Mutations in an antibody Fv designed against a Lachnospiraceae DUF3783 protein

The target is a DUF3783 domain-containing protein from Lachnospiraceae: MEKKILYIHRKDVDKVNKVRGVAIIRKIRLLSAPEEEILSLPEDAELLKFIGFSPKEVGEFLTDLKKLGIRVDLKCMETEHNRDWSLLQLYKELEEEHQYMTARRQEQQNEENPS

The starting Fv, with heavy (HC) and light (LC) chains each numbered sequentially, is: VH: QVQLVQSGAEVKKPGSSVKVSCKASGGTFSNDIISWVRQAPGQGLEWMGWIIPIRGSTNYAQKFQGRVIITADESSNTAYMELNSLKSEDTAVYYCAKPKKHSASVESPDAILLLDIWGQGTMVTVSS VL: DIVLTQTPLSLPVSLGDQASISCRSSQSFENEFFPNYVHWYLQKPGQSPKLLIYKNDFRESGVPDRFSGSGSGTDFTLKISRVEAEDLGVYFCSQGGEDGTLTFGAGTKLELK

Predicted starting complex, target first:
Amino acid sequence: MEKKILYIHRKDVDKVNKVRGVAIIRKIRLLSAPEEEILSLPEDAELLKFIGFSPKEVGEFLTDLKKLGIRVDLKCMETEHNRDWSLLQLYKELEEEHQYMTARRQEQQNEENPS
Amino acid sequence: QVQLVQSGAEVKKPGSSVKVSCKASGGTFSNDIISWVRQAPGQGLEWMGWIIPIRGSTNYAQKFQGRVIITADESSNTAYMELNSLKSEDTAVYYCAKPKKHSASVESPDAILLLDIWGQGTMVTVSS
Amino acid sequence: DIVLTQTPLSLPVSLGDQASISCRSSQSFENEFFPNYVHWYLQKPGQSPKLLIYKNDFRESGVPDRFSGSGSGTDFTLKISRVEAEDLGVYFCSQGGEDGTLTFGAGTKLELK
Repeated sequence: MEKKILYIHRKDVDKVNKVRGVAIIRKIRLLSAPEEEILSLPEDAELLKFIGFSPKEVGEFLTDLKKLGIRVDLKCMETEHNRDWSLLQLYKELEEEHQYMTARRQEQQNEENPS
Repeated sequence: QVQLVQSGAEVKKPGSSVKVSCKASGGTFSNDIISWVRQAPGQGLEWMGWIIPIRGSTNYAQKFQGRVIITADESSNTAYMELNSLKSEDTAVYYCAKPKKHSASVESPDAILLLDIWGQGTMVTVSS
Repeated sequence: DIVLTQTPLSLPVSLGDQASISCRSSQSFENEFFPNYVHWYLQKPGQSPKLLIYKNDFRESGVPDRFSGSGSGTDFTLKISRVEAEDLGVYFCSQGGEDGTLTFGAGTKLELK
């Protein structure tokens, strides 16, 4: 399966160029989304979607980003479950999951280290 | 709170088929993944397959490929599991199960396989 | 196909004991961004299974803090710090495959002795 990414950052053009550079070097195809879908996201929105990757291949790509000092919090692989989600729906689900997991981790740490 | 309610116990002869229903109440199947898991008496849990009702797509465990058919009717919030060519070793409690919440992140690249909500189970006895 | 090996298969305890249950996975691949995960279920007599721990060490809502999960790679552990009567039953670990399949361990029966 051909490997592709969709990378969105509404504000940081330099970060977009760096992420695209890693993809180009690895011969990964760059997808775009319709402008109206991008504009439906929050102004600070950032997300990364992998299509046609194995988990190992995602790890290799993220390692390359980490070497450039690049971190993306909202990221997913395309699945049977999420392939037909709109960009806004995908963003909201990733954001909610990130907030939920962060809150659960903090709650668990508070139980281990009560004040 | 979503609950899964399954059809009643069944007694079947070898070579016949069984179709077990699993109805959601207090919520909807929308965008869910419904798994079927069986447990023979005194034995462990055995995953049979799942369905994504809105898409109609299924995934079956290799052991049951060709004998199991999983379907769903979105309008009635009901999933079905049909097992054909029954044998005595198919005697088991059959469960439907689903997650409470979908995972979209990198950590869950396929359908959610975390089973939070379980039906009450349906005993299927296969005897001659 | 993933194979999950649970040990022990039977674990007799007295109330108040610490209990430890092991789950070993045949799936050896992981990386910094995709650690291997298992999940833990308890099935009490006559009941459906109930999720206790997900993604190795997260307690499901309403699960007492005497339950803890740990592990990485291929070796995972569920611990109960002080066994109570309601903790008796059969414990299963589970793991999902990249192909969308699900595997359960054979189970560990926690029982009084």

Nothing here rests on binding measurements; structures and outcomes alike are predictions.

The mutation LC N31->M is disfavored by the calculation. In the starting design this CDR-L1 asparagine hydrogen-bonds to the backbone of target P55. No reliable placement emerges with methionine, so there are no new contacts to interpret. The starting design remains the parent sequence.

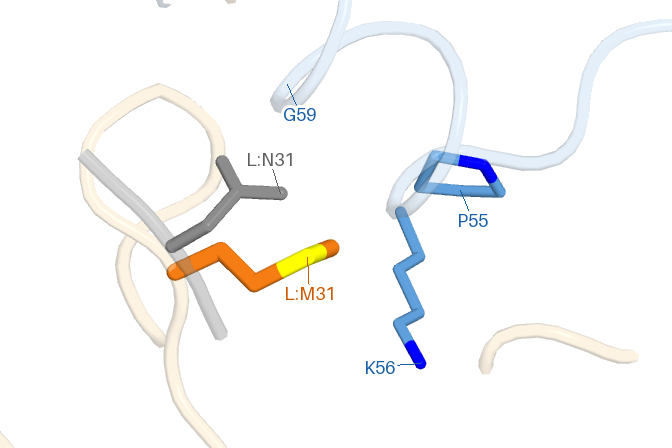
LC N31->M near target P55, K56 and G59, with the old side chain gray, the new one orange and target residues blue. Each close-up shows one of several predicted models, with close polar atoms joined by dashes; the text follows the consensus of the predictions, so the two can differ.

HC I33->N, in CDR-H1, is favored and enters the parent sequence. Both side chains rest against target H81, while elsewhere LC K55 gains a salt bridge to target E97. A small polar amide may suit the histidine better than a hydrocarbon does, although the local contacts do not settle this.

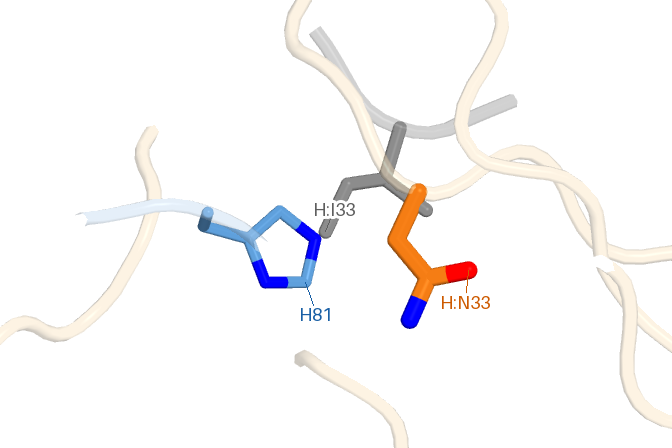
HC I33->N beside target H81.

The double mutant HC I52->L, HC H102->Y is strongly favored and becomes the parent sequence. Leucine in CDR-H2 keeps the isoleucine's contacts with target E80 and H81. In CDR-H3, where histidine lay against target H81, tyrosine also reaches target W85 and hydrogen-bonds to T79 and N82. HC N33 now hydrogen-bonds to target H81 instead of simply touching it, and HC N31 engages that residue's backbone. Tyrosine plausibly suits this loop by pairing an aromatic face with a hydroxyl, but the effects of the two mutations cannot be separated.

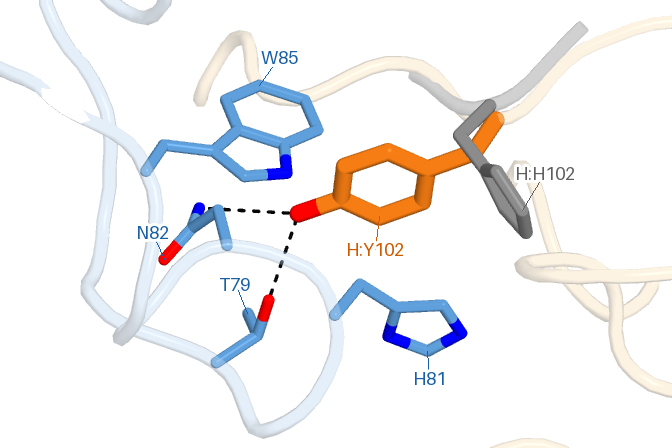
HC H102->Y among target T79, H81, N82 and W85.

The calculation disfavors HC S57->D, and serine is kept. This CDR-H2 serine hydrogen-bonds to target E80, whereas aspartate sets a negative charge beside the same carboxylate. Exchanging a hydrogen bond for repulsion is the likely cost.

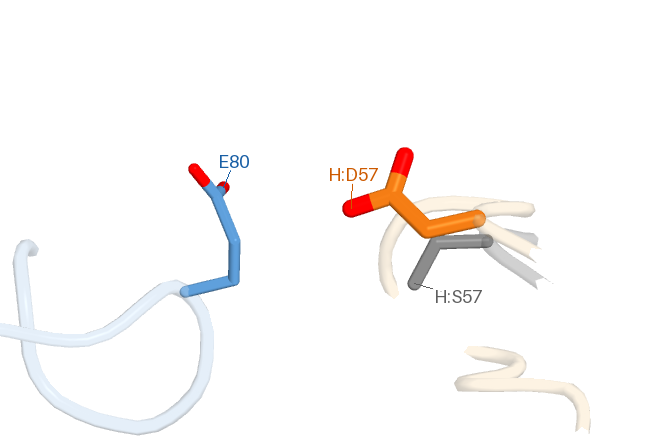
HC S57->D beside target E80.

HC N33->Y is strongly disfavored and is dropped. The hydrogen bond to target H81 disappears, and the ring only grazes target E80 and H81. HC Y102 also loses its bond to target N82, and new hydrogen bonds from HC N31 and A104 evidently do not compensate. The bulky ring may disturb the fit around the target loop.

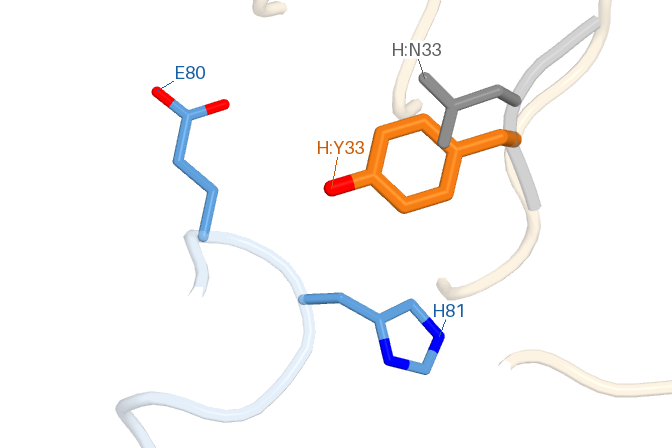
HC N33->Y near target E80 and H81.

For HC R55->Y the result is a mutant strongly disfavored relative to the parent sequence, which stands. The CDR-H2 arginine lies along target E80 and R83, hydrogen-bonds to the E80 backbone and forms a salt bridge with target D84. Tyrosine still touches E80 and hydrogen-bonds to D84, but gives up the ion pair and the backbone bond; HC N31 also loses its bond to the target H81 backbone. Arginine's interactions appear to outweigh any repulsion from target R83.

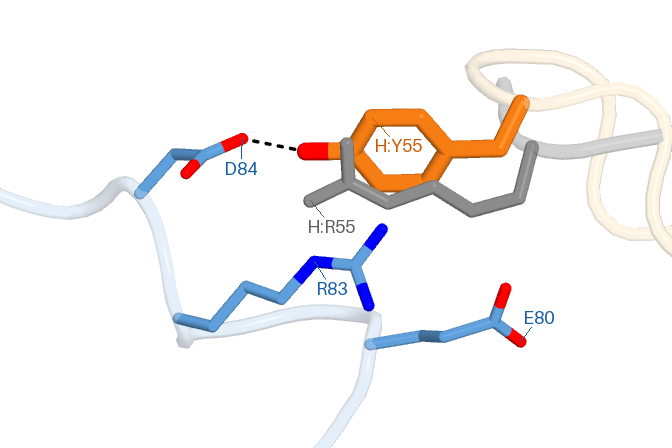
HC R55->Y with target E80, R83 and D84.

HC N33->H is disfavored, so asparagine stays. Histidine makes only marginal contact with target H81 in place of the hydrogen bond, although LC K55 gains contact with target M101. As with tyrosine, a ring seems a poor substitute for the compact amide.

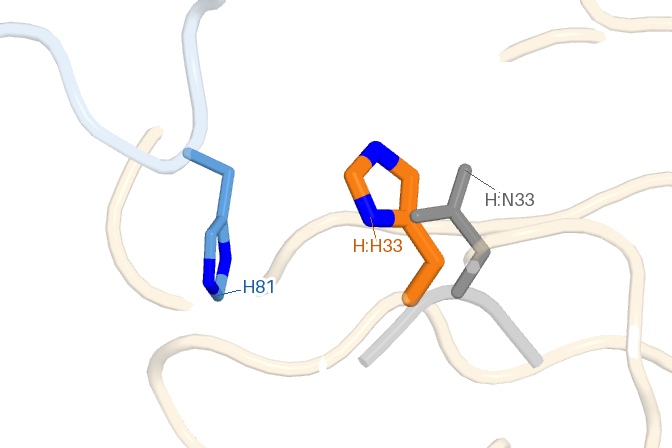
HC N33->H beside target H81.

The calculation favors HC S103->Y, which is carried forward. Serine hydrogen-bonds to target E97, while tyrosine lies across E97 and M101, one helical turn apart. Target E97 still finds polar partners, gaining bonds to the backbone of HC A104 and S105. Covering the helix in this way probably outweighs the loss of the salt bridge from HC K101 to target E96 and of the contact between LC F58 and target M101.

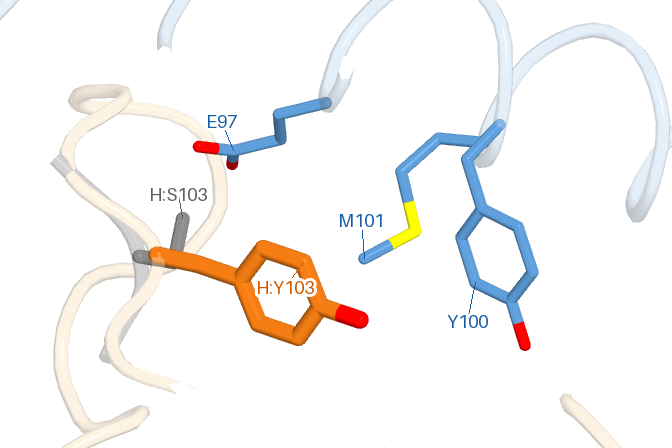
HC S103->Y with target E97, Y100 and M101.

HC A104->P is favored and joins the parent sequence. Alanine touches target W85 and makes a backbone hydrogen bond to E97. Proline, which has no amide hydrogen, gives up that bond but nestles against target W85, E93 and L94, while LC Y54 and F58 gain contact with target M101. Broader packing, and perhaps a stiffer CDR-H3, may account for the gain.

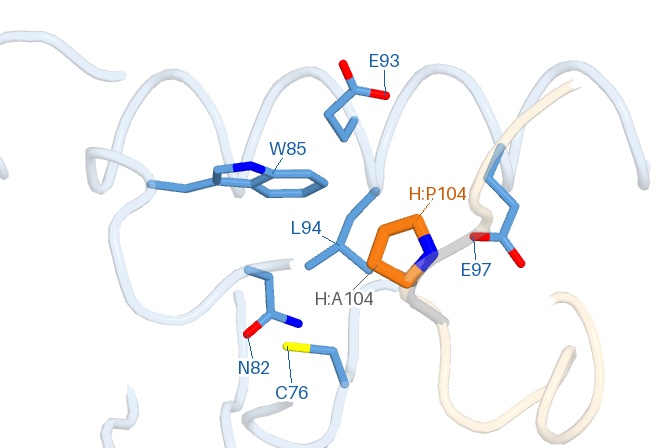
HC A104->P among target C76, N82, W85, E93, L94 and E97.

The reversion HC N33->I is disfavored and is not retained. Isoleucine touches target H81 but cannot make asparagine's hydrogen bond, and HC N31 no longer packs against that histidine. Asparagine has now fared better than isoleucine, tyrosine and histidine, suggesting that both small size and polarity matter here.

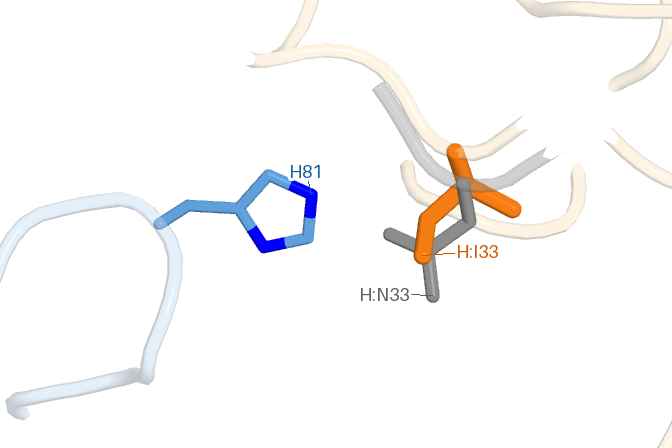
HC N33->I beside target H81.

With HC P109->F, the mutant is favored and becomes the parent sequence. Neither residue makes lasting contact with the target. Elsewhere, HC S105 trades packing for a hydrogen bond with target E97, and LC Y54 and F58 lose contact with target M101. The contacts do not clearly explain the result; an indirect effect on the shape of CDR-H3 is possible.

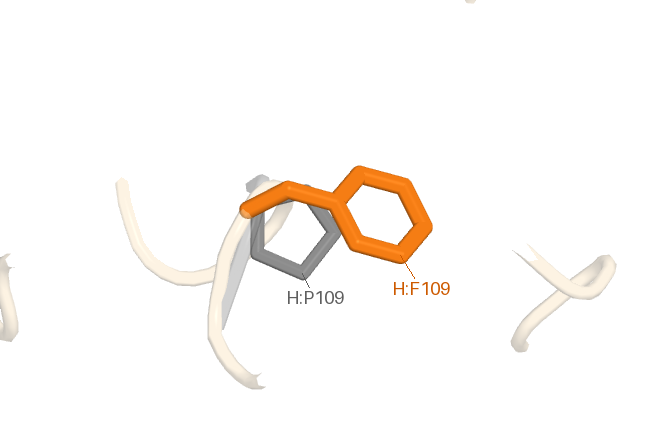
HC P109->F, with no target residue close enough to be drawn.

LC N31->M, made on the current parent sequence, is neither favored nor disfavored and is not adopted. Asparagine by now only brushes target P55, K56 and G59. Methionine meets target G59 and E60, while LC F29 and F33 lose their contacts with target K56 and G59, respectively. The same mutation was disfavored in the starting design, possibly because asparagine then had a hydrogen bond to lose.

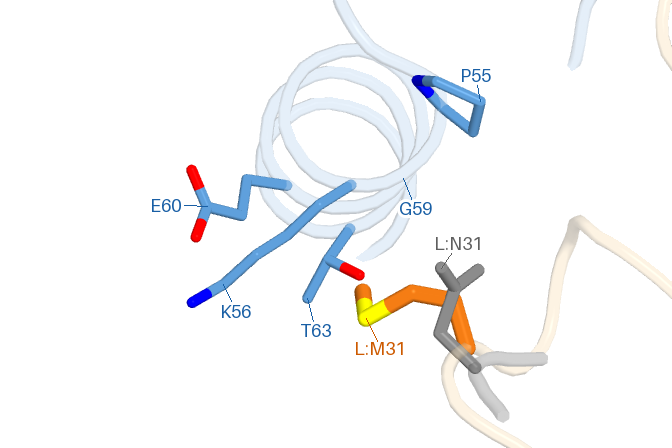
LC N31->M near target P55, K56, G59, E60 and T63.

The calculation is essentially indifferent to HC K101->R, and lysine stays. Either side chain forms a salt bridge with target E93, so the two cations appear interchangeable at this CDR-H3 position.

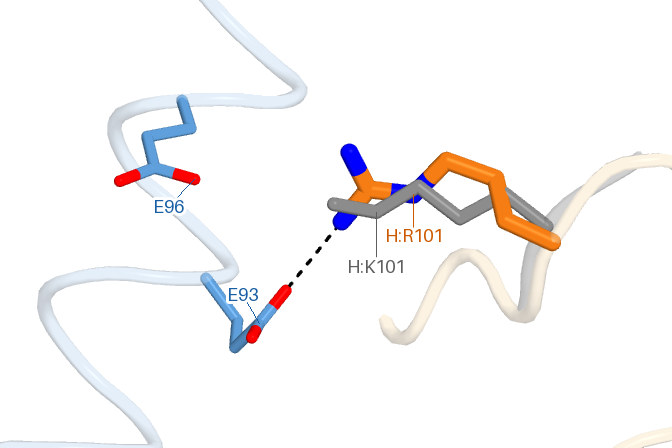
HC K101->R with target E93 and E96.

LC F58->G makes little difference, leaving the parent sequence unchanged. The CDR-L2 phenylalanine lies against target R104 and R105, whereas glycine scarcely reaches target Q108. New contacts of HC Y103, HC V106 and LC R59 with target Y100, V58 and E112, respectively, may compensate, or the ring may simply contribute little.

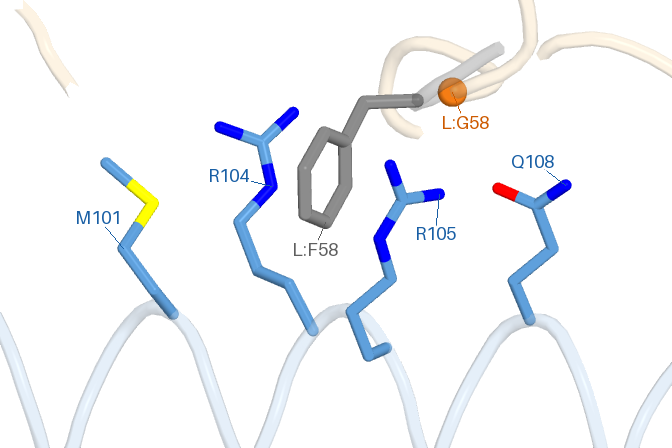
LC F58->G near target M101, R104, R105 and Q108.

Together, HC Y102->F and HC P104->L are disfavored, and neither is kept. Phenylalanine preserves the contacts with target H81 and W85 but, lacking the hydroxyl, loses the hydrogen bonds to T79 and N82. Leucine retains proline's contacts, adds target C76 and restores the backbone bond to target E97. Meanwhile HC K101 loses its salt bridge to target E93, and HC Y103 its contact with target M101. The missing hydroxyl is a plausible cause, but a loop rearranged by leucine could also be responsible.

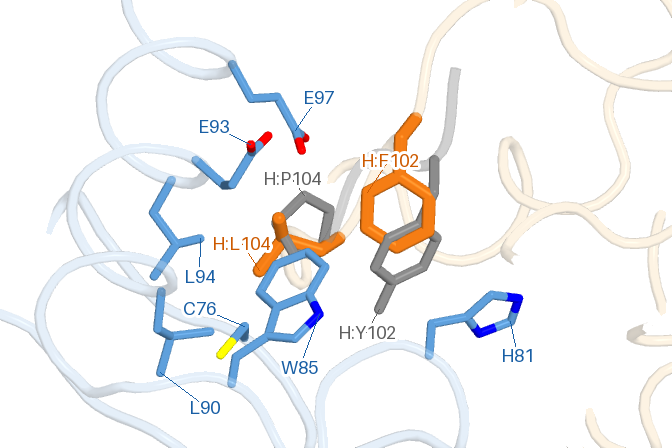
HC P104->L and HC Y102->F among target C76, H81, W85, L90, E93, L94 and E97.

The best design overall carries HC I33->N, I52->L, H102->Y, S103->Y, A104->P and P109->F, with the LC unchanged. It is strongly favored over the starting design, and its interface is predicted with confidence. Its sequence is: VH: QVQLVQSGAEVKKPGSSVKVSCKASGGTFSNDNISWVRQAPGQGLEWMGWILPIRGSTNYAQKFQGRVIITADESSNTAYMELNSLKSEDTAVYYCAKPKKYYPSVESFDAILLLDIWGQGTMVTVSS VL: DIVLTQTPLSLPVSLGDQASISCRSSQSFENEFFPNYVHWYLQKPGQSPKLLIYKNDFRESGVPDRFSGSGSGTDFTLKISRVEAEDLGVYFCSQGGEDGTLTFGAGTKLELK

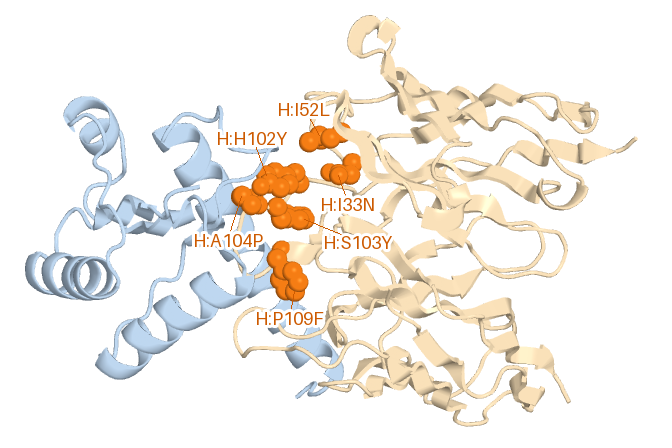
The final complex, with the target pale blue, the binder pale orange and side chains that differ from the start as orange spheres.

The predictions favor a binder whose HC engages both the target loop from T79 to W85 and the helix from E93 to M101. At the loop, they prefer a small amide at HC 33 for target H81, arginine at HC 55 for target D84 and the E80 backbone, and a neutral hydrogen-bond donor at HC 57. Tyrosine at HC 102 and leucine at HC 52 are favored as a pair. At the helix, they prefer tyrosine at HC 103 and proline at HC 104, and accept lysine or arginine at HC 101. Phenylalanine is favored at HC 109 without steady target contact.

The modelled interface also includes backbone pairing of HC V106 with target K75, aromatic contacts from LC F33 and F34, and salt bridges from LC E32, D57 and R59, none tested by mutation; the ring of LC F58 appears dispensable. The predictions argue against rings or isoleucine at HC 33, an acid at HC 57, tyrosine at HC 55, and removing the HC 102 hydroxyl together with the HC 104 proline.